Q: The target is a carboxypeptidase regulatory-like domain-containing protein from Burkholderiales.

Target sequence: MAPNRRGIRGLAGAMLAAGLLLGSAAQAQSESALPTVQKSGAVEYLSGGIGLDESTAIKSASRHWPLSLVFSVQAAGKAEFASDVKLEIRDAKGAVVLETTASGPFLLAKLAPGSYSLRASLAGKTLDRKVQVKAGSSARVELVWPAGTNQGQS

Starting nanobody, numbered sequentially: QVQLQESGGGLVQAGGSLRLSCAASGHTSSIETVGWFRQAPGKEREFVGAILVFFNITSYADSVKDRFTISRDNAKNTVYLEMNNLKPEDTAVYYCAAVNEPIYELNIQGLYDYWGQGTQVTVSS

The two are predicted to dock like this:
């Protein structure tokens, strides 16, 4: 039944048509675990890391990205990562340069060197951080919410 | 293969501090999770805390949070357990453990592939 392996691509023609039209990025995504690079204005970013393959790929890429964010919730005996974090990054002038909802617990952003303010919200609870992005280096910020944040304590 | 060696144990008075070291050798670049466990005489081994090394995410048992801190020295392939405000109930053999992948249920001993020999911590009253 080897010919039917190709039928999978044809069976989802309508739903995969947009995916196939994004073919190079989607095929690169399926051959590579790195999430698709997206844009918010002029800022390139990616988010993901729910599975081992994605988190490994993001780990490898992160040292080449100016900003690396990790989102988690305090939990005894567990590593509780957070997804669906609403993120806003403003530059030193207060202008929004990135606004997105992170699809997974990791986000990489290609910011120009400068000072930035991060605002991250999870279940209605907001954390604020300042970060300095320097040429040739990667800034890492770990954002950690109190225990129980994802359990309806908003 | 990964080999783990604990050090830094000893006798300390209640209220005192110790820092334990977990030195890794072998294929250490693949270690993603390091955990600390302890076993008092006649008791089951219990979780103390752990670190996801790449992401620098730490988690602790409730009984030791705010007193114990886990940190890492990447250049030395060493993870530390800094223990402050020690109590007699902290007396145990302390073990470090490691696995080559991030794990999310950090307190499950069976998920750790490599174990050290243990180091004794004794807290006198």

A: Every structure and binding outcome here is computed, not measured.

Q: The first trial is I57V in CDR2, where the isoleucine rests against the target's Ser72 and Phe81. Would predicted binding be weaker or stronger?

A: Stronger, most likely, making this the current lead. Valine keeps only the Phe81 contact, while the binder's Glu101 and Tyr104 reach the target's Arg6 and Arg9. The contacts don't clearly explain the gain.

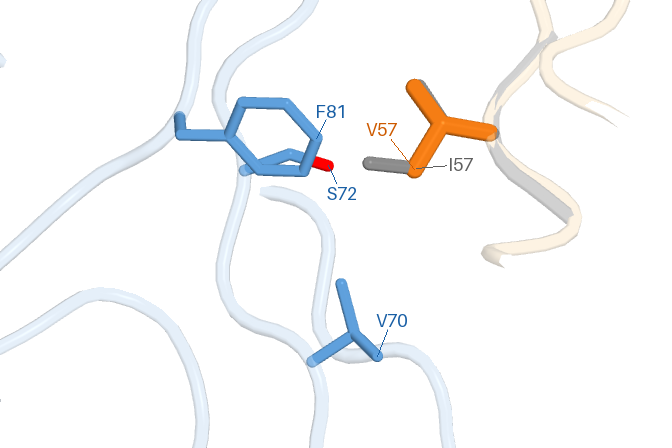
I57V beside the target's Val70, Ser72 and Phe81, with the old side chain gray, the new orange and target residues blue. Throughout, dashed lines are the polar contacts of just the one model drawn; the discussion ignores those that don't recur across predictions.

Q: Leu52 in CDR2 lies against the target's Ala79 and Phe81. Is the predicted effect of L52N an increase in binding, a decrease or no change?

A: A large decrease, with no reliable pose. Polar asparagine probably suits this hydrophobic patch poorly.

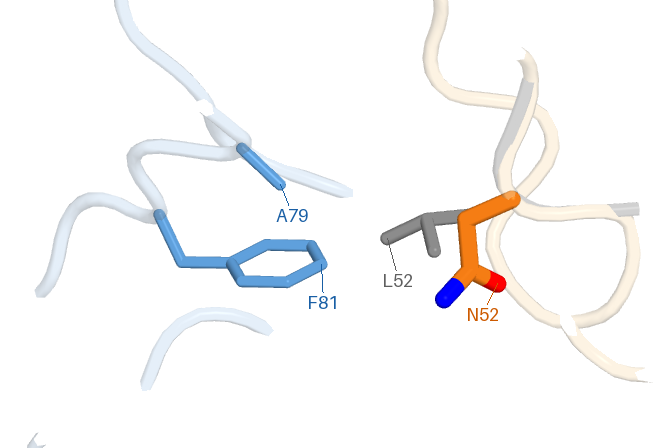
L52N with the target's Ala79 and Phe81.

Q: Pro102 in CDR3 only grazes the target's Gly7 and Ile8. Is modelled binding better after P102E?

A: Better, yes, and it joins the lead. Glutamate forms a salt bridge with the target's Lys59, which plausibly outweighs the binder's Tyr104 losing touch with the target's Ile8 and Arg9.

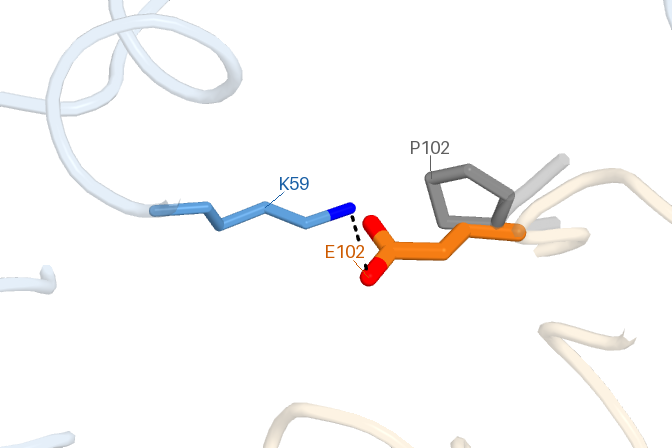
P102E with the target's Lys59.

Q: Phe55 in CDR2 nestles among the target's Lys59, Val70, Phe81 and Phe106. What happens to predicted affinity with F55P?

A: It falls sharply, and no convincing complex emerges. Proline probably cannot fill the aromatic ring's space, and may distort the loop.

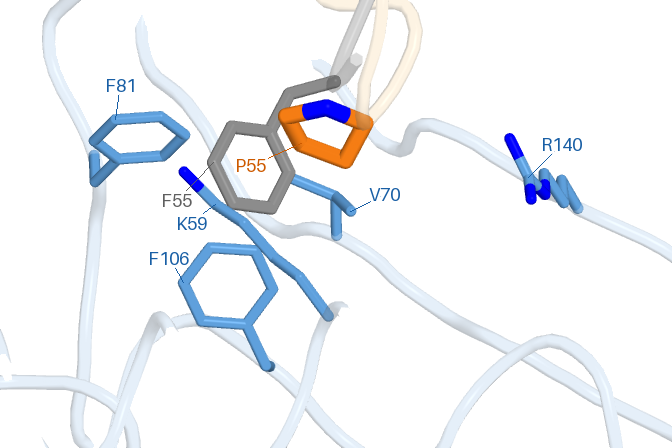
F55P amid the target's Lys59, Val70, Phe81 and Phe106.

Q: Next come S59N, I103Y and Y104D together. The binder's Ser59 hydrogen-bonds to the target backbone at Ala75, Gly77 and Lys78. In CDR3, Ile103 touches the target's Arg6, while Tyr104 meets its Gly10, Ala12, Gly13 and Phe81 and shares a backbone hydrogen bond with Ala79. What is the expected consequence?

A: Greatly reduced binding, without a dependable pose. Losing the serine's fit or the tyrosine's packing could be responsible, but the substitutions can't be judged separately.

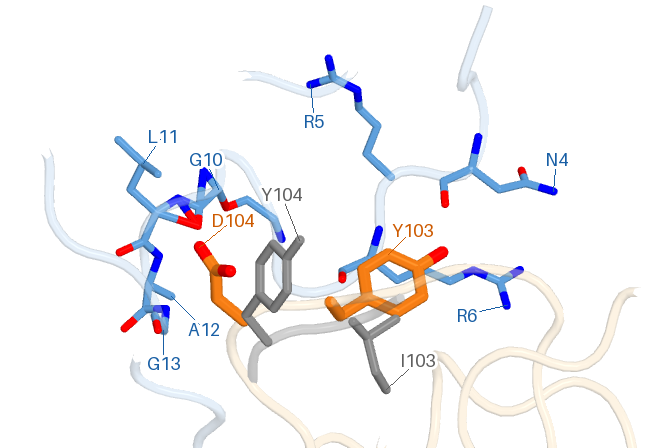
Y104D and I103Y near the target's Arg6, Gly10, Ala12 and Gly13.

Q: Another trial combines F54W, S59D and N107D. Phe54 in CDR2 leans on the target's Lys59 and Arg140, with a backbone hydrogen bond to the latter. The binder's Ser59 holds the target's Ala75–Lys78 loop, and Asn107 in CDR3 touches that loop's Gly77, bonding backbone to backbone. Weaker or stronger than the lead?

A: Much weaker, most likely; the model finds no trustworthy placement. Added bulk or either new charge could be the cause.

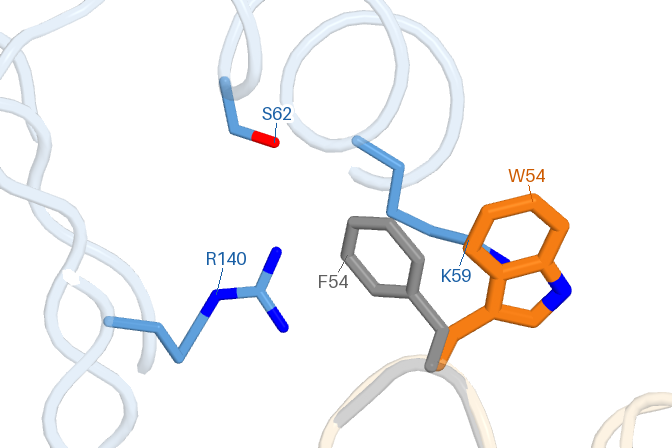
F54W with the target's Lys59, Ser62 and Arg140.

Q: Now take F55I, S59D and L106W. The binder's Phe55 sits in the hollow by the target's Val70 and Phe106, and Ser59 bonds to the target loop. Leu106 in CDR3 contacts that loop's Lys78 and Ala79, with a backbone bond to Gly77. How would you classify predicted binding?

A: Heavily decreased, with the pose unresolved. All three failed combinations replace Ser59, which makes it a suspect without isolating it.

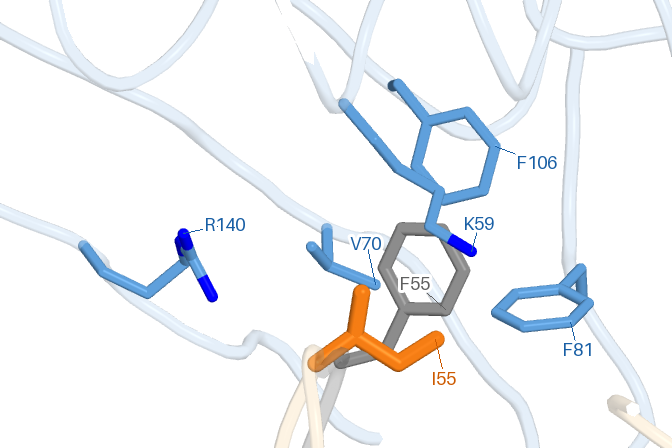
F55I among the target's Lys59, Val70, Phe81 and Phe106.

Q: S59Y alone replaces the CDR2 serine that bonds to the target's Ala75, Gly77 and Lys78. Is predicted binding better?

A: No, far worse, and no credible pose remains. Tyrosine is probably too large to tuck its hydroxyl against that backbone.

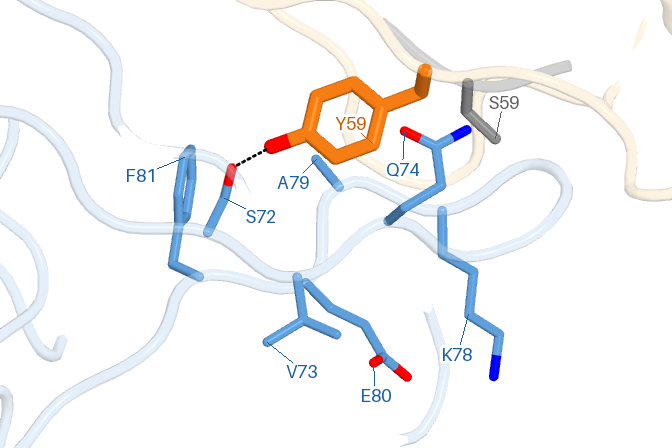
S59Y near the target's Gln74, Lys78, Ala79 and Phe81.

Q: And S59D alone, at that same hydrogen-bonding serine? What happens to expected affinity?

A: It drops steeply, again with no settled pose. Aspartate is fairly small, but charged and normally unable to donate a hydrogen bond, so the site seems to need serine's compact, neutral hydroxyl. This substitution could by itself account for both failed combinations containing it.

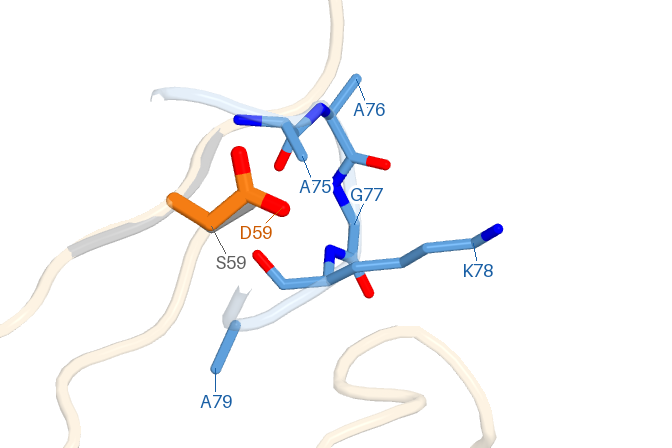
S59D beside the target's loop from Ala75 to Ala79.

Q: F55W changes the ring lying against the target's Lys59, Val70, Phe81 and Phe106. What is the predicted consequence?

A: Greatly enhanced binding, so the lead takes it on. Tryptophan keeps Lys59, Val70 and Phe106 while giving up Phe81. Its broader ring probably covers the hydrophobic surface and the lysine's aliphatic stem more fully.

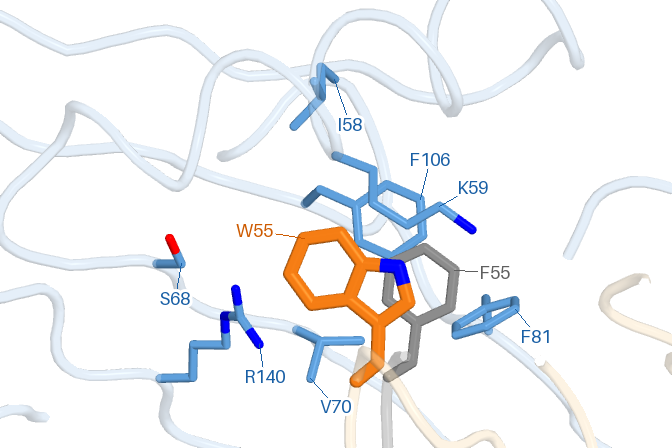
F55W among the target's Lys59, Val70, Phe81 and Phe106.

Q: Consider T58K, N107Y and G110E together. Thr58 in CDR2 and Gly110 in CDR3 have no consistent target partner, while Asn107 touches and backbone-bonds to the target's Gly77. Weaker or stronger?

A: Stronger, the model suggests, and all three carry forward. Tyr107 retains the Gly77 interactions and adds packing against the target's Lys78. The binder's Lys58 just brushes the target's Glu142, and Glu110 finds no lasting partner. The ring may help, but no single substitution can claim the gain.

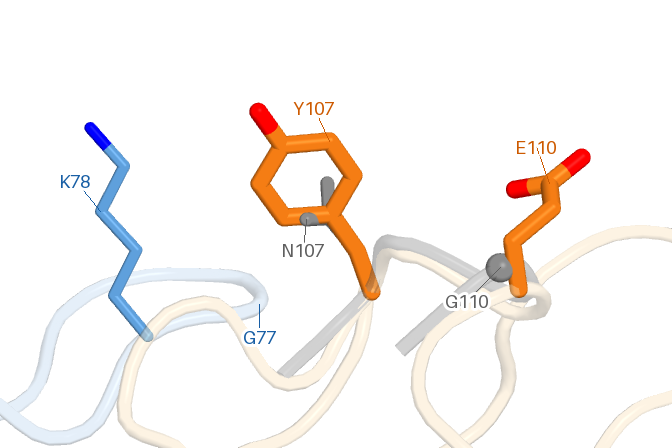
N107Y and G110E, shown with the target's Gly77 and Lys78.

Q: The binder's Tyr107 now lies on the target's Gly77 and Lys78. Does Y107F increase predicted binding, decrease it or leave it unchanged?

A: Essentially unchanged, so tyrosine stays. Phenylalanine keeps the packing and backbone bond at Gly77 but loses Lys78, suggesting that neither the hydroxyl nor that lysine contact is crucial.

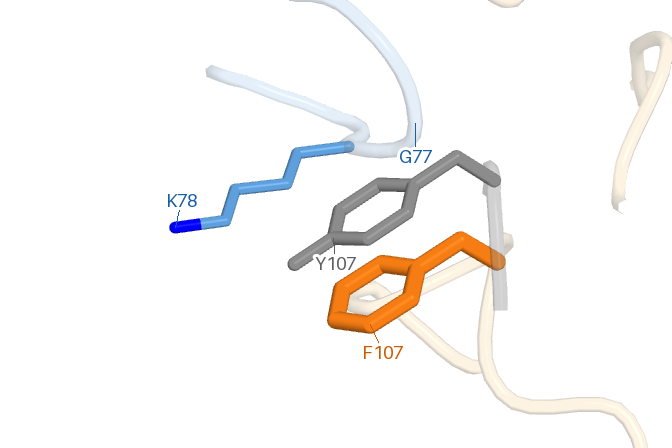
Y107F with the target's Gly77 and Lys78.

Q: Asn100 in CDR3 has no regular contact with the target. Is computed binding better after N100H?

A: Not better; about the same, and the lead stands. Histidine doesn't engage the target either, which probably explains the indifference.

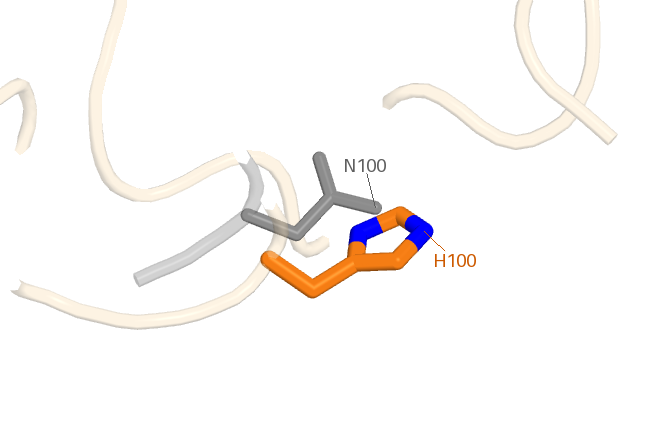
N100H, with no target residue near enough to draw.

Q: The binder's Phe54 rests on the target's Lys59 and Arg140, with its backbone bond to the arginine. What does F54S do to predicted affinity?

A: It falls a long way. Serine preserves the backbone bond and a Lys59 contact, but no longer packs against Arg140. The ring's cover over these long, basic side chains appears important, and the hydrogen bond cannot make up for it.

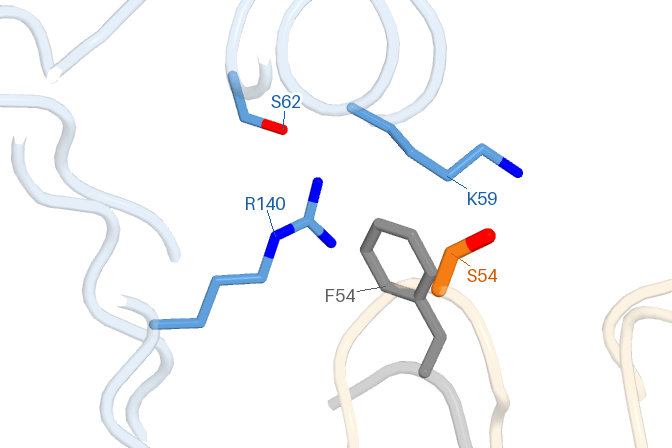
F54S with the target's Lys59, Ser62 and Arg140.

Q: The binder's Glu102 forms a salt bridge with the target's Lys59. What is the modelled consequence of E102W?

A: Reduced binding. Tryptophan reaches the target's Ser55 and Phe106, but the salt bridge disappears, as does the contact between the binder's Leu52 and the target's Ala79. With glutamate beating both proline and tryptophan, charge pairing seems more valuable here than hydrophobic contact.

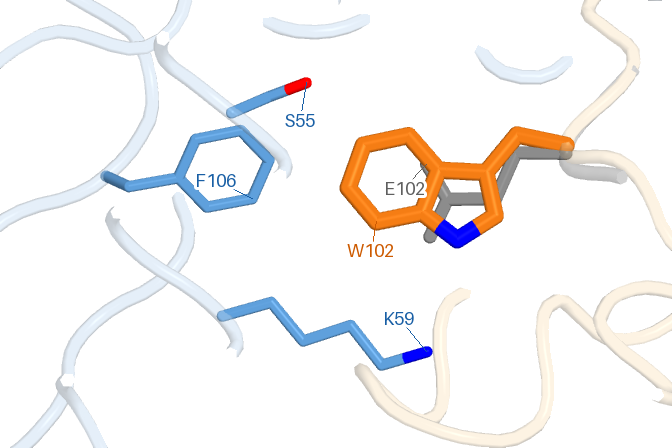
E102W near the target's Ser55, Lys59 and Phe106.

Q: Which design comes out best overall?

A: The one carrying F55W, I57V, T58K, P102E, N107Y and G110E. It has a confidently modelled interface and is predicted to bind far better than the start.

Final sequence: QVQLQESGGGLVQAGGSLRLSCAASGHTSSIETVGWFRQAPGKEREFVGAILVFWNVKSYADSVKDRFTISRDNAKNTVYLEMNNLKPEDTAVYYCAAVNEEIYELYIQELYDYWGQGTQVTVSS

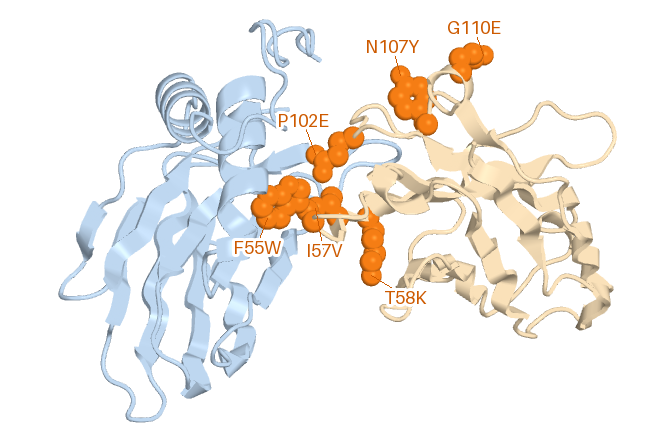
The whole final complex, with the target pale blue, the binder pale orange and side chains differing from the start as orange spheres.

Q: What does this target want from a binder?

A: The predictions favor a hydrophobic CDR2: leucine at 52 against the target's Ala79, phenylalanine at 54 across its Lys59 and Arg140, and tryptophan at 55 over its Val70 and Phe106. Valine at 57 finishes against the target's Val70 and Glu142. Acidic side chains at binder positions 32 and 102 pair with the target's Lys59.

The target's Ala75–Ala79 loop is held largely through its backbone, by the binder's Ser59 side chain and the backbones of Tyr60, Tyr104, Leu106 and Tyr107. Phenylalanine serves about equally at 107, and histidine is tolerated at 100.

The predictions argue against bulk or negative charge at binder position 59, polar asparagine at 52, removing the rings at 54 or 55, and trading the salt bridge at 102 for a large aromatic.